# Substitutions in a minibinder against a DUF306 protein

The target is a DUF306 domain-containing protein from Rhodobacterales.

Target sequence: MKVVWMAALMLAACVQTGQAGTEWVLASVDGTAVAYTATLSLADPGRVTGQAPCNRYFAEVTREGERFQMGLIGATRMACLQMQGEAAYFQALQGIETATETATVLVLSGAGHEMIFTPAAK

Starting binder sequence: GNYENVVLMSVTIDVDKAKKEETIAYKDFLVKMPYDSNIDVLIIAVYDKSDLDNELEVEDIRLTKSKDGKSINADITVKVPQ

Predicted structure:
């Protein structure tokens, strides 16, 4: 019973998430886990879309290497109880200058903010 | 947290001929901006022309700012409610 076959099987199961890593879920902002849910999708090249705490949002993004620059955010107009978190989420996103992406984490940073996302696979 | 550069844009559209759950793209809405171009967020609300209390579900927003910063083109996709 060789470790090699188990490693290959586990790699196939745990995976090449780097291939599919377009959907992200916010874990923390500035070192603090968030009390709300927010998502970020990179599935459409040159765009960021997602669900903020209350509203869906859409923006162009410029990416070159680790450079990451949000354009103007367009958002829907739905009120909900988490509106205060939404304002902070958009403010942090607008300040982002750098993205570091691995198979298991997306780190956005800039203007004194750090946002950590994990894959949406769960 | 506050952001001071938020603009609300309200749009009315005609969905009388649309089928339920149909997704419709409306293109080339022009939004004139103040000469100060540091708007951070554009909130887009879309209403049914025949029932102004009926806010429609927005599925996609594509914003393109002009190079001179005086305008934004908005392409808006909505879903017709059940």
């Amino acid at each position: 019973m060789k470790v090699v076959w188990m490693a290959a099987l586990m790699l196939a199961a745990c995976v090449q998430t780097g291939q599919a890593g377009t959907e992200w879920v916010l874990a923390s902002v500035d070192g603090t886990a968030v009390a709300y849910t927010a998502t970020l999708s990179l599935a459409d090249p040159g765009r960021v879309t997602g669900q903020a705490p209350c509203n869906r949002y859409f923006a162009e993004v410029t990416r070159e290497g680790e450079r990451f620059q949000m354009g103007l955010i367009g958002a829907t107009r739905m009120a909900c109880l988490q509106m205060q978190g939404e304002a902070a989420y958009f403010q942090a996103l607008q300040g982002i200058e750098t993205a570091t992406e691995t198979a298991t984490v997306l780190v956005l940073s800039g203007a004194g903010h750090e946002m950590i996302f994990t894959p949406a696979a769960k | 947290g506050n952001y001071e550069n938020v603009v609300l844009m309200s749009v009315t559209i005609d969905v009388d001929k649309a089928k339920k759950e149909e997704t419709i793209a409306y293109k080339d809405f022009l939004v004139k901006m103040p000469y100060d171009s540091n708007i951070d967020v554009l909130i887009i609300a879309v209403y049914d022309k025949s029932d102004l209390d009926n806010e429609l579900e927005v599925e996609d927003i594509r914003l393109t700012k002009s190079k001179d910063g005086k305008s934004i083109n908005a392409d808006i996709t909505v879903k017709v409610p059940q």

All structures and outcomes here are computed predictions, not measurements.

## Aspartate 14 to threonine, methionine 33 to leucine, aspartate 40 to lysine, valine 58 to isoleucine

How does this design compare with the starting binder, the first reference?

It ranks better and becomes the reference. Lys40 keeps the backbone pairing with target Ile73, while Ile58, in a loop, still touches target Thr76 and adds a backbone hydrogen bond to target Arg56. Positions 14 and 33 make no lasting contact, but no single substitution can be credited.

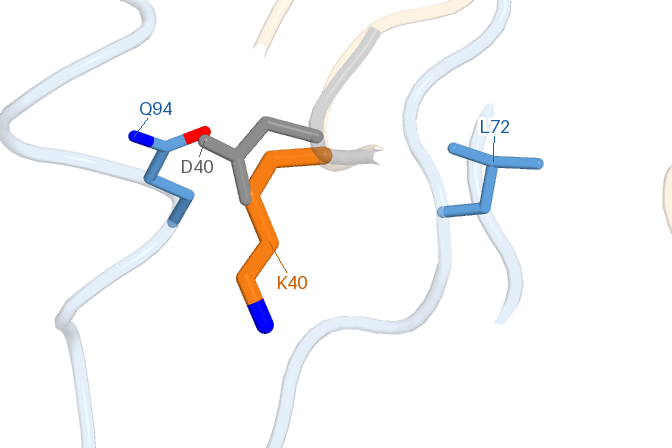
Aspartate 40 to lysine near target Leu72 and Gln94, with the old side chain gray, the new orange and target residues blue. These views use one predicted model apiece and draw its polar contacts as dashes; the description keeps to bonds found in a majority of the models.

## Glutamate 55 to proline, arginine 62 to lysine

What follows from a loop proline and a different positive side chain?

The rank is about the same, so the reference stays. Lys62 loses arginine's salt bridge to target Asp44 but also eases away from the like-charged target Arg47, effects that may cancel. Position 55 only grazes the target even as glutamate.

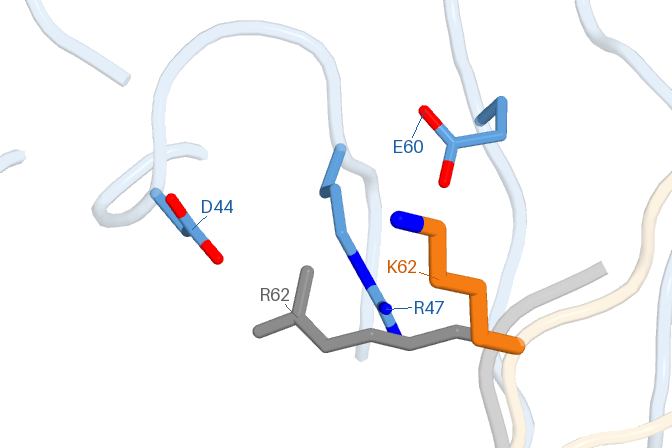
Arginine 62 to lysine, with target Asp44, Arg47 and Glu60.

## Isoleucine 61 to methionine, isoleucine 72 to phenylalanine

Does hydrophobic shape matter at these strand positions?

This design ranks worse. Met61 still lies against target Phe58, Gly74 and Ala75, and binder Phe72 against target Leu72, so the contacts do not explain the decline.

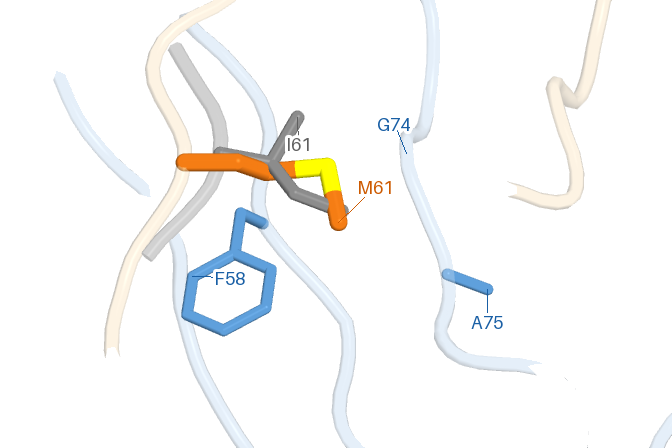
Isoleucine 61 to methionine, with target Phe58, Gly74 and Ala75.

## Valine 41 to lysine, isoleucine 58 to proline, aspartate 60 to glutamate, arginine 62 to lysine

What happens when these contacting residues change together?

The design ranks far worse, with no reliably predicted pose. In the reference, Val41 rests on target Ile73 and Phe90. Placing a charge on that nonpolar patch is a plausible cause, though the other substitutions may contribute.

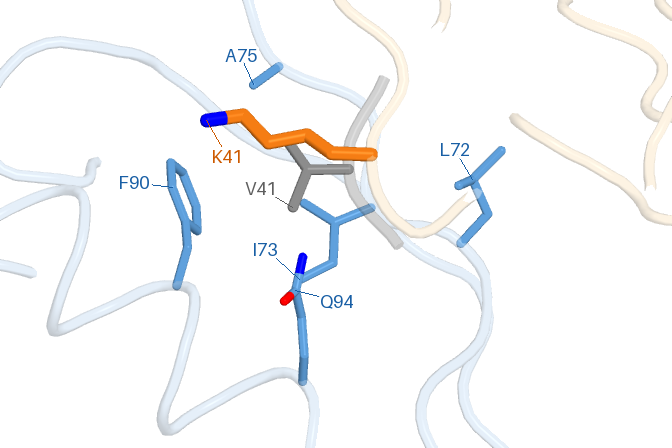
Valine 41 to lysine, with target Leu72, Ile73, Ala75, Phe90 and Gln94.

## Leucine 8 to phenylalanine, isoleucine 61 to threonine

How do an aromatic ring and a small polar side chain fare?

They leave the rank about level and are not kept. Thr61 retains target Phe58 but gives up Gly74 and Ala75. Binder residue 8 moves from target Arg77 to the target's Ala87, Phe90 and Gln91, perhaps compensating.

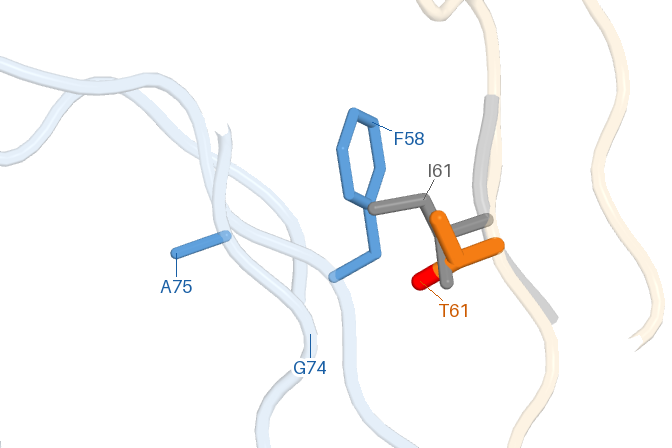
Isoleucine 61 to threonine, with target Phe58, Gly74 and Ala75.

## Alanine 45 to valine, glutamate 55 to glycine, glutamate 59 to lysine, aspartate 60 to alanine

Where does a less acidic binder rank?

It ranks far worse. Ala60 cannot form aspartate's salt bridge to target Arg47, residue 59 loses its backbone hydrogen bond to target Arg56, and Arg62 parts from target Asp44. Val45 keeps alanine's contact with target Arg77. This arginine-rich surface probably disfavors the shift toward positive charge.

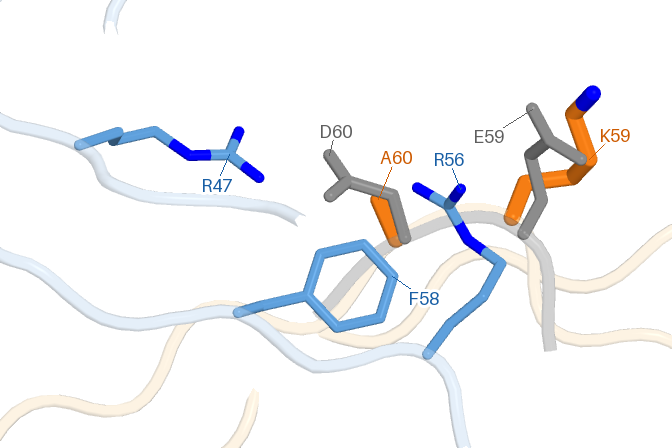
Glutamate 59 to lysine and aspartate 60 to alanine, with target Arg47, Arg56 and Phe58.

## Leucine 8 to proline, leucine 42 to isoleucine, isoleucine 61 to leucine, leucine 63 to glutamine

How sensitive are these nonpolar strand positions?

The rank hardly moves, and the reference stands. Ile42 preserves the backbone pairing with target Ile73 and Ala75. Pro8 loses target Arg77 and Leu61 loses target Ala75, possibly offset by Gln63 hydrogen bonding to the target backbone at Phe58 and Leu72.

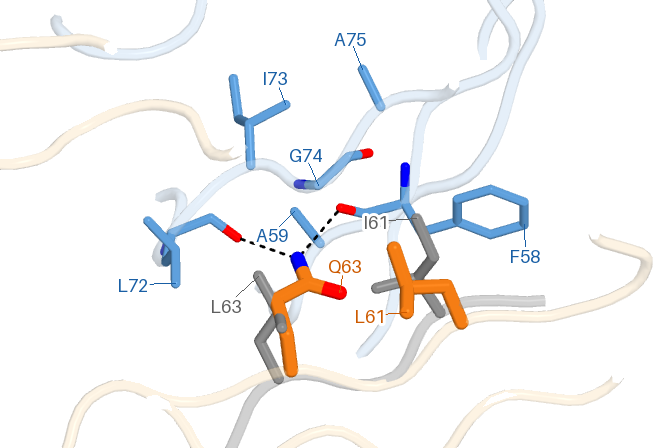
Isoleucine 61 to leucine and leucine 63 to glutamine, with target Phe58, Leu72, Gly74 and Ala75.

## Leucine 8 to proline, proline 34 to serine

What if one strand gains a proline and another loses one?

The result ranks better and is the new reference. Neither new residue holds a target contact, so the effect looks indirect. Binder Tyr35 now meets target Leu72 and Ile39 reaches target Ala87 and Phe90, although Lys40 loses its backbone pairing.

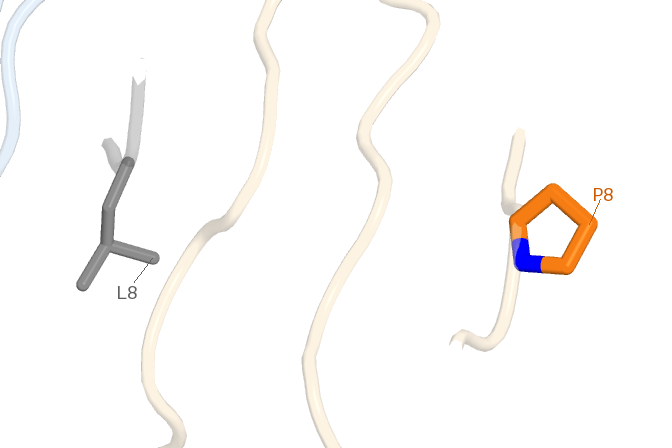
Leucine 8 to proline, with the old binder laid onto the new pose and no target residue close enough to draw.

## Glutamate 21 to aspartate, isoleucine 39 to glutamine, leucine 42 to arginine, glutamate 57 to arginine

How does a more polar, more positive surface compare?

It ranks far worse, and its placement on the target is uncertain. In the reference, Glu21 forms a salt bridge with target Arg77, Ile39 touches target Phe90, and Leu42 lies on target Leu72. Lost packing or repulsion from the target's arginines could be responsible.

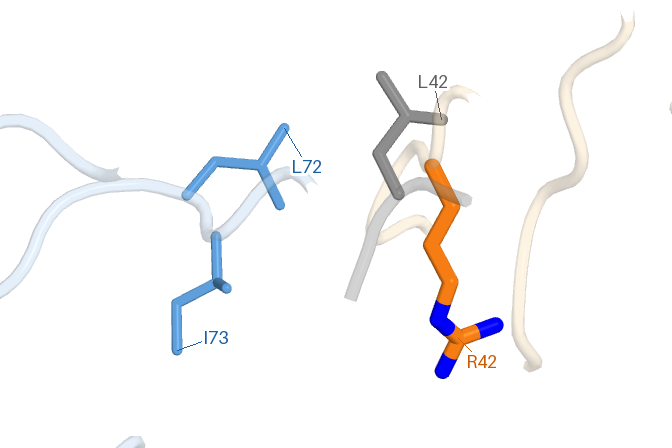
Leucine 42 to arginine, laid onto the earlier design's pose, with target Leu72 and Ile73.

## Isoleucine 44 to tyrosine, leucine 63 to tyrosine

What do tyrosines do on the contacting strands?

The design ranks worse. Tyr44 adds packing against target Gly74, and Tyr63 hydrogen bonds to the target backbone at Leu72 and Ile73. However, Tyr35 leaves target Leu72 and Arg62 loses a salt bridge to target Glu60, suggesting that the bulky rings disturb other contacts.

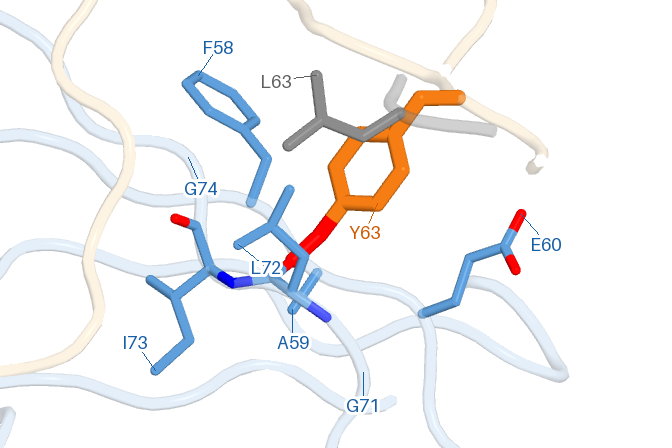
Leucine 63 to tyrosine, with target residues including Ala59, Glu60, Leu72 and Ile73.

## Asparagine 38 to phenylalanine, isoleucine 44 to methionine, isoleucine 58 to tyrosine, arginine 62 to glutamate

What comes of aromatic loops, a methionine and a charge reversal?

Together they rank far worse, yielding no trustworthy pose. Glu62 would face target Asp44 and Glu60, arginine's former partners, so repulsion is plausible. The new rings might also crowd target Gln91 and Thr76; these causes cannot be separated.

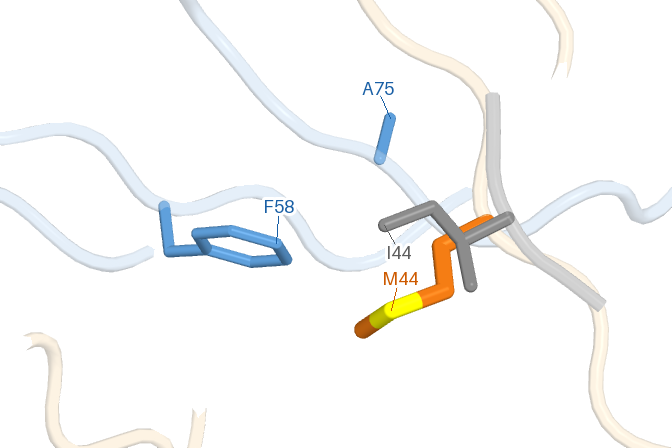
Isoleucine 44 to methionine, with target Phe58 and Ala75.

## Asparagine 38 to tyrosine, valine 41 to leucine

Does extra size here change the rank?

It makes little difference, and the reference remains. Leu41 covers target Ile73 and Phe90 as valine does, consistent with a need for nonpolar character. Tyr38 loses the backbone hydrogen bond to target Gln91, and neighboring Ile39 loses its packing, while Lys40 regains its backbone pairing.

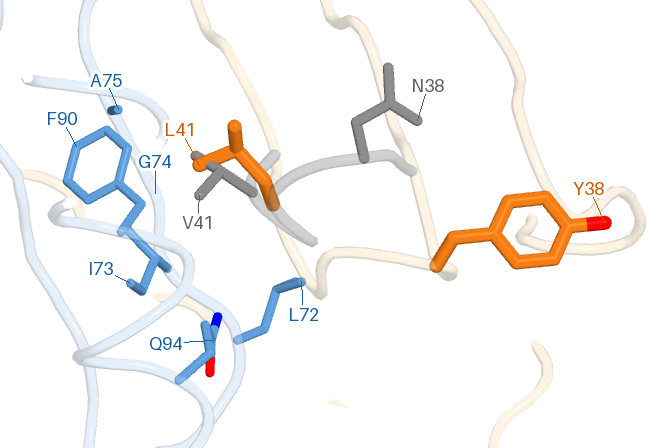
Valine 41 to leucine and asparagine 38 to tyrosine, with target residues including Ile73, Phe90 and Gln94.

## Lysine 40 to glycine, arginine 62 to lysine

How much depends on these long side chains?

The design ranks about the same and is not adopted. Gly40 only brushes target Gln94, and Lys62 drops the salt bridges to target Asp44 and Glu60. Neither original side chain appears essential.

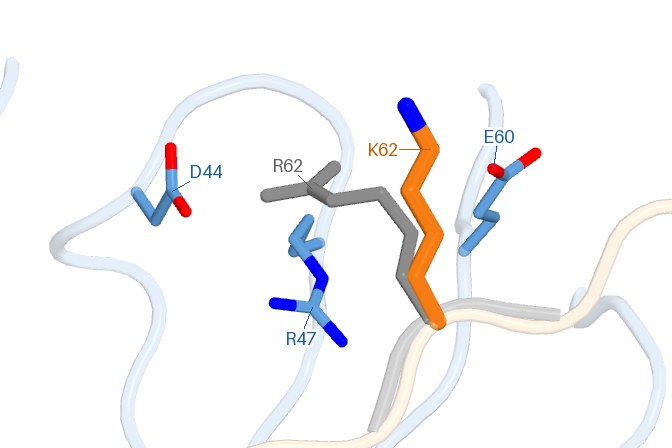
Arginine 62 to lysine, beside target Asp44, Arg47 and Glu60.

## Isoleucine 13 to leucine, asparagine 38 to glycine, isoleucine 43 to serine, threonine 77 to isoleucine

What results from smaller interface residues alongside substitutions elsewhere?

This design ranks better and takes over as the reference. Ser43 still touches target Arg77, and the backbone pairing now runs from Lys40 with target Ile73 to Ile44 with target Arg77. The smaller serine may let the strands close up, but it is not tested alone. Binder Leu13, Gly38 and Ile77 have no stable target contact.

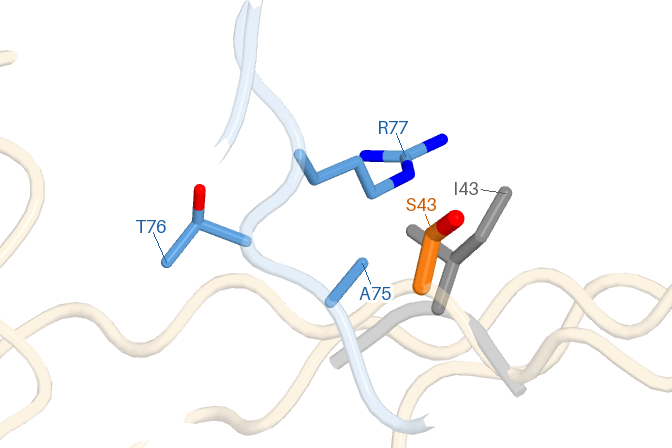
Isoleucine 43 to serine, with target Ala75, Thr76 and Arg77.

## Leucine 33 to isoleucine, serine 34 to glutamate, lysine 40 to proline, isoleucine 58 to valine

How does a set including an acid and a strand proline fare?

It ranks worse. Glu34 turns serine's hydrogen bond with target Arg77 into a salt bridge, and Val58 keeps its contacts, but backbone pairing is lost at target Ile73 and Arg77. Pro40, rigid and lacking an amide hydrogen, may distort the strand.

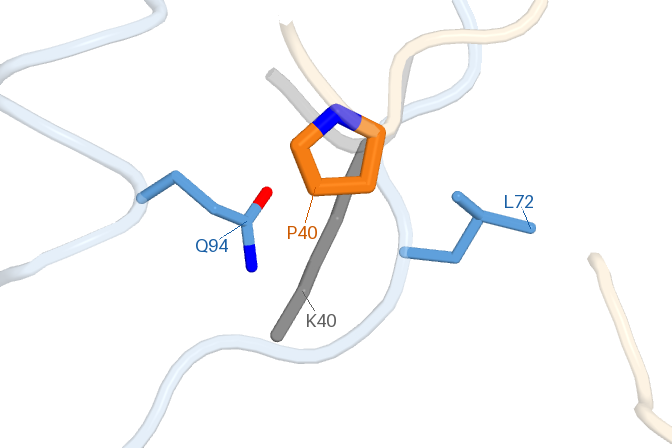
Lysine 40 to proline, with target Leu72 and Gln94.

## Glutamate 21 to leucine, isoleucine 72 to lysine

What if one position loses a charge and another gains one?

The pair ranks worse. Leu21 forfeits the salt bridge to target Arg77, while binder Lys72 still contacts target Leu72 but brings a charge near that nonpolar side chain. Either could account for the drop.

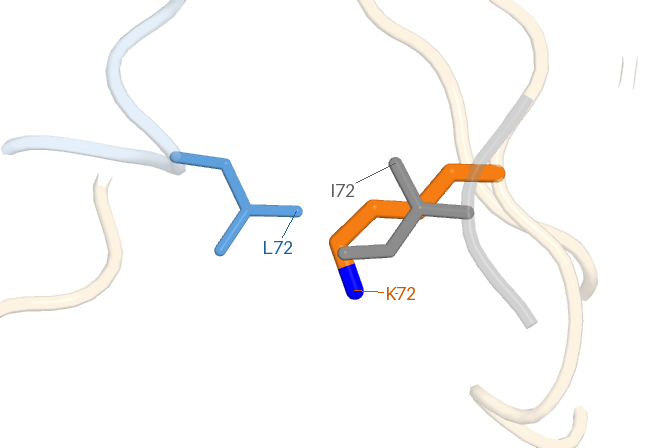
Isoleucine 72 to lysine, with target Leu72.

## Serine 34 to tyrosine, isoleucine 39 to histidine, lysine 40 to leucine, isoleucine 58 to proline

Where do these strand and loop substitutions place the design?

It ranks worse than the reference. Leu40 and Pro58 keep most earlier contacts, but His39 lets go of target Gln91 and Gln94. Target Arg77 touches Tyr34 yet loses its hydrogen bond there, its salt bridge with Glu21 and its pairing with Ile44, a likely cost.

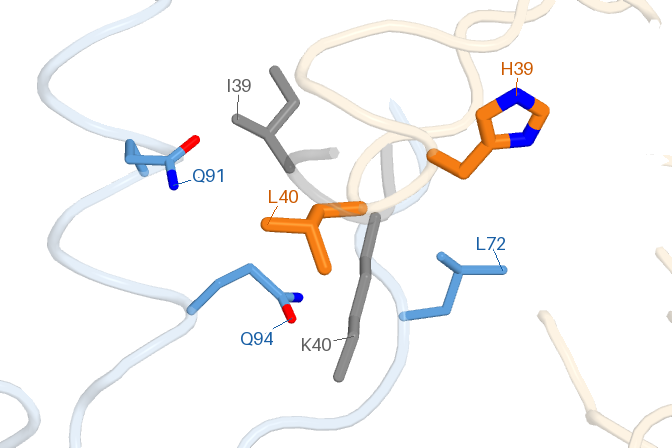
Lysine 40 to leucine and isoleucine 39 to histidine, with target Leu72, Gln91 and Gln94.

## What the target wants

The best design is the reference that introduces Ser43. It ranks far better than the start and has a confidently predicted interface. It carries Thr14, Leu33, Lys40 and Ile58, then Pro8 and Ser34, then Leu13, Gly38, Ser43 and Ile77.

Final sequence: GNYENVVPMSVTLTVDKAKKEETIAYKDFLVKLSYDSGIKVLSIAVYDKSDLDNELEIEDIRLTKSKDGKSINADIIVKVPQ

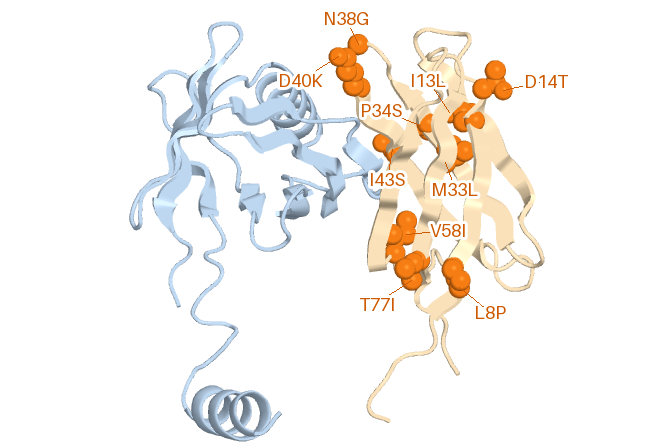
The final complex, with the target pale blue, the binder pale orange and side chains that differ from the start as orange spheres.

The predictions favor a binder strand at positions 40 to 44 whose backbone pairs with target Ile73, Ala75 and Arg77. Around it they favor moderately sized nonpolar side chains: valine or leucine at 41 against target Ile73 and Phe90, Ile61 against target Phe58, and Leu63 and Ile72 against target Leu72. The target's arginines appear to want acidic or hydrogen-bonding partners, with binder Asp60 serving Arg47, and Glu21 and Ser34 serving Arg77.

The predictions disfavor designs with positive charge at binder positions 41, 42 or 72, fewer acids around 59 and 60, glutamate at 62, proline at 40, or tyrosines at 44 and 63. Each of these warnings is inferred from substitutions made in combination.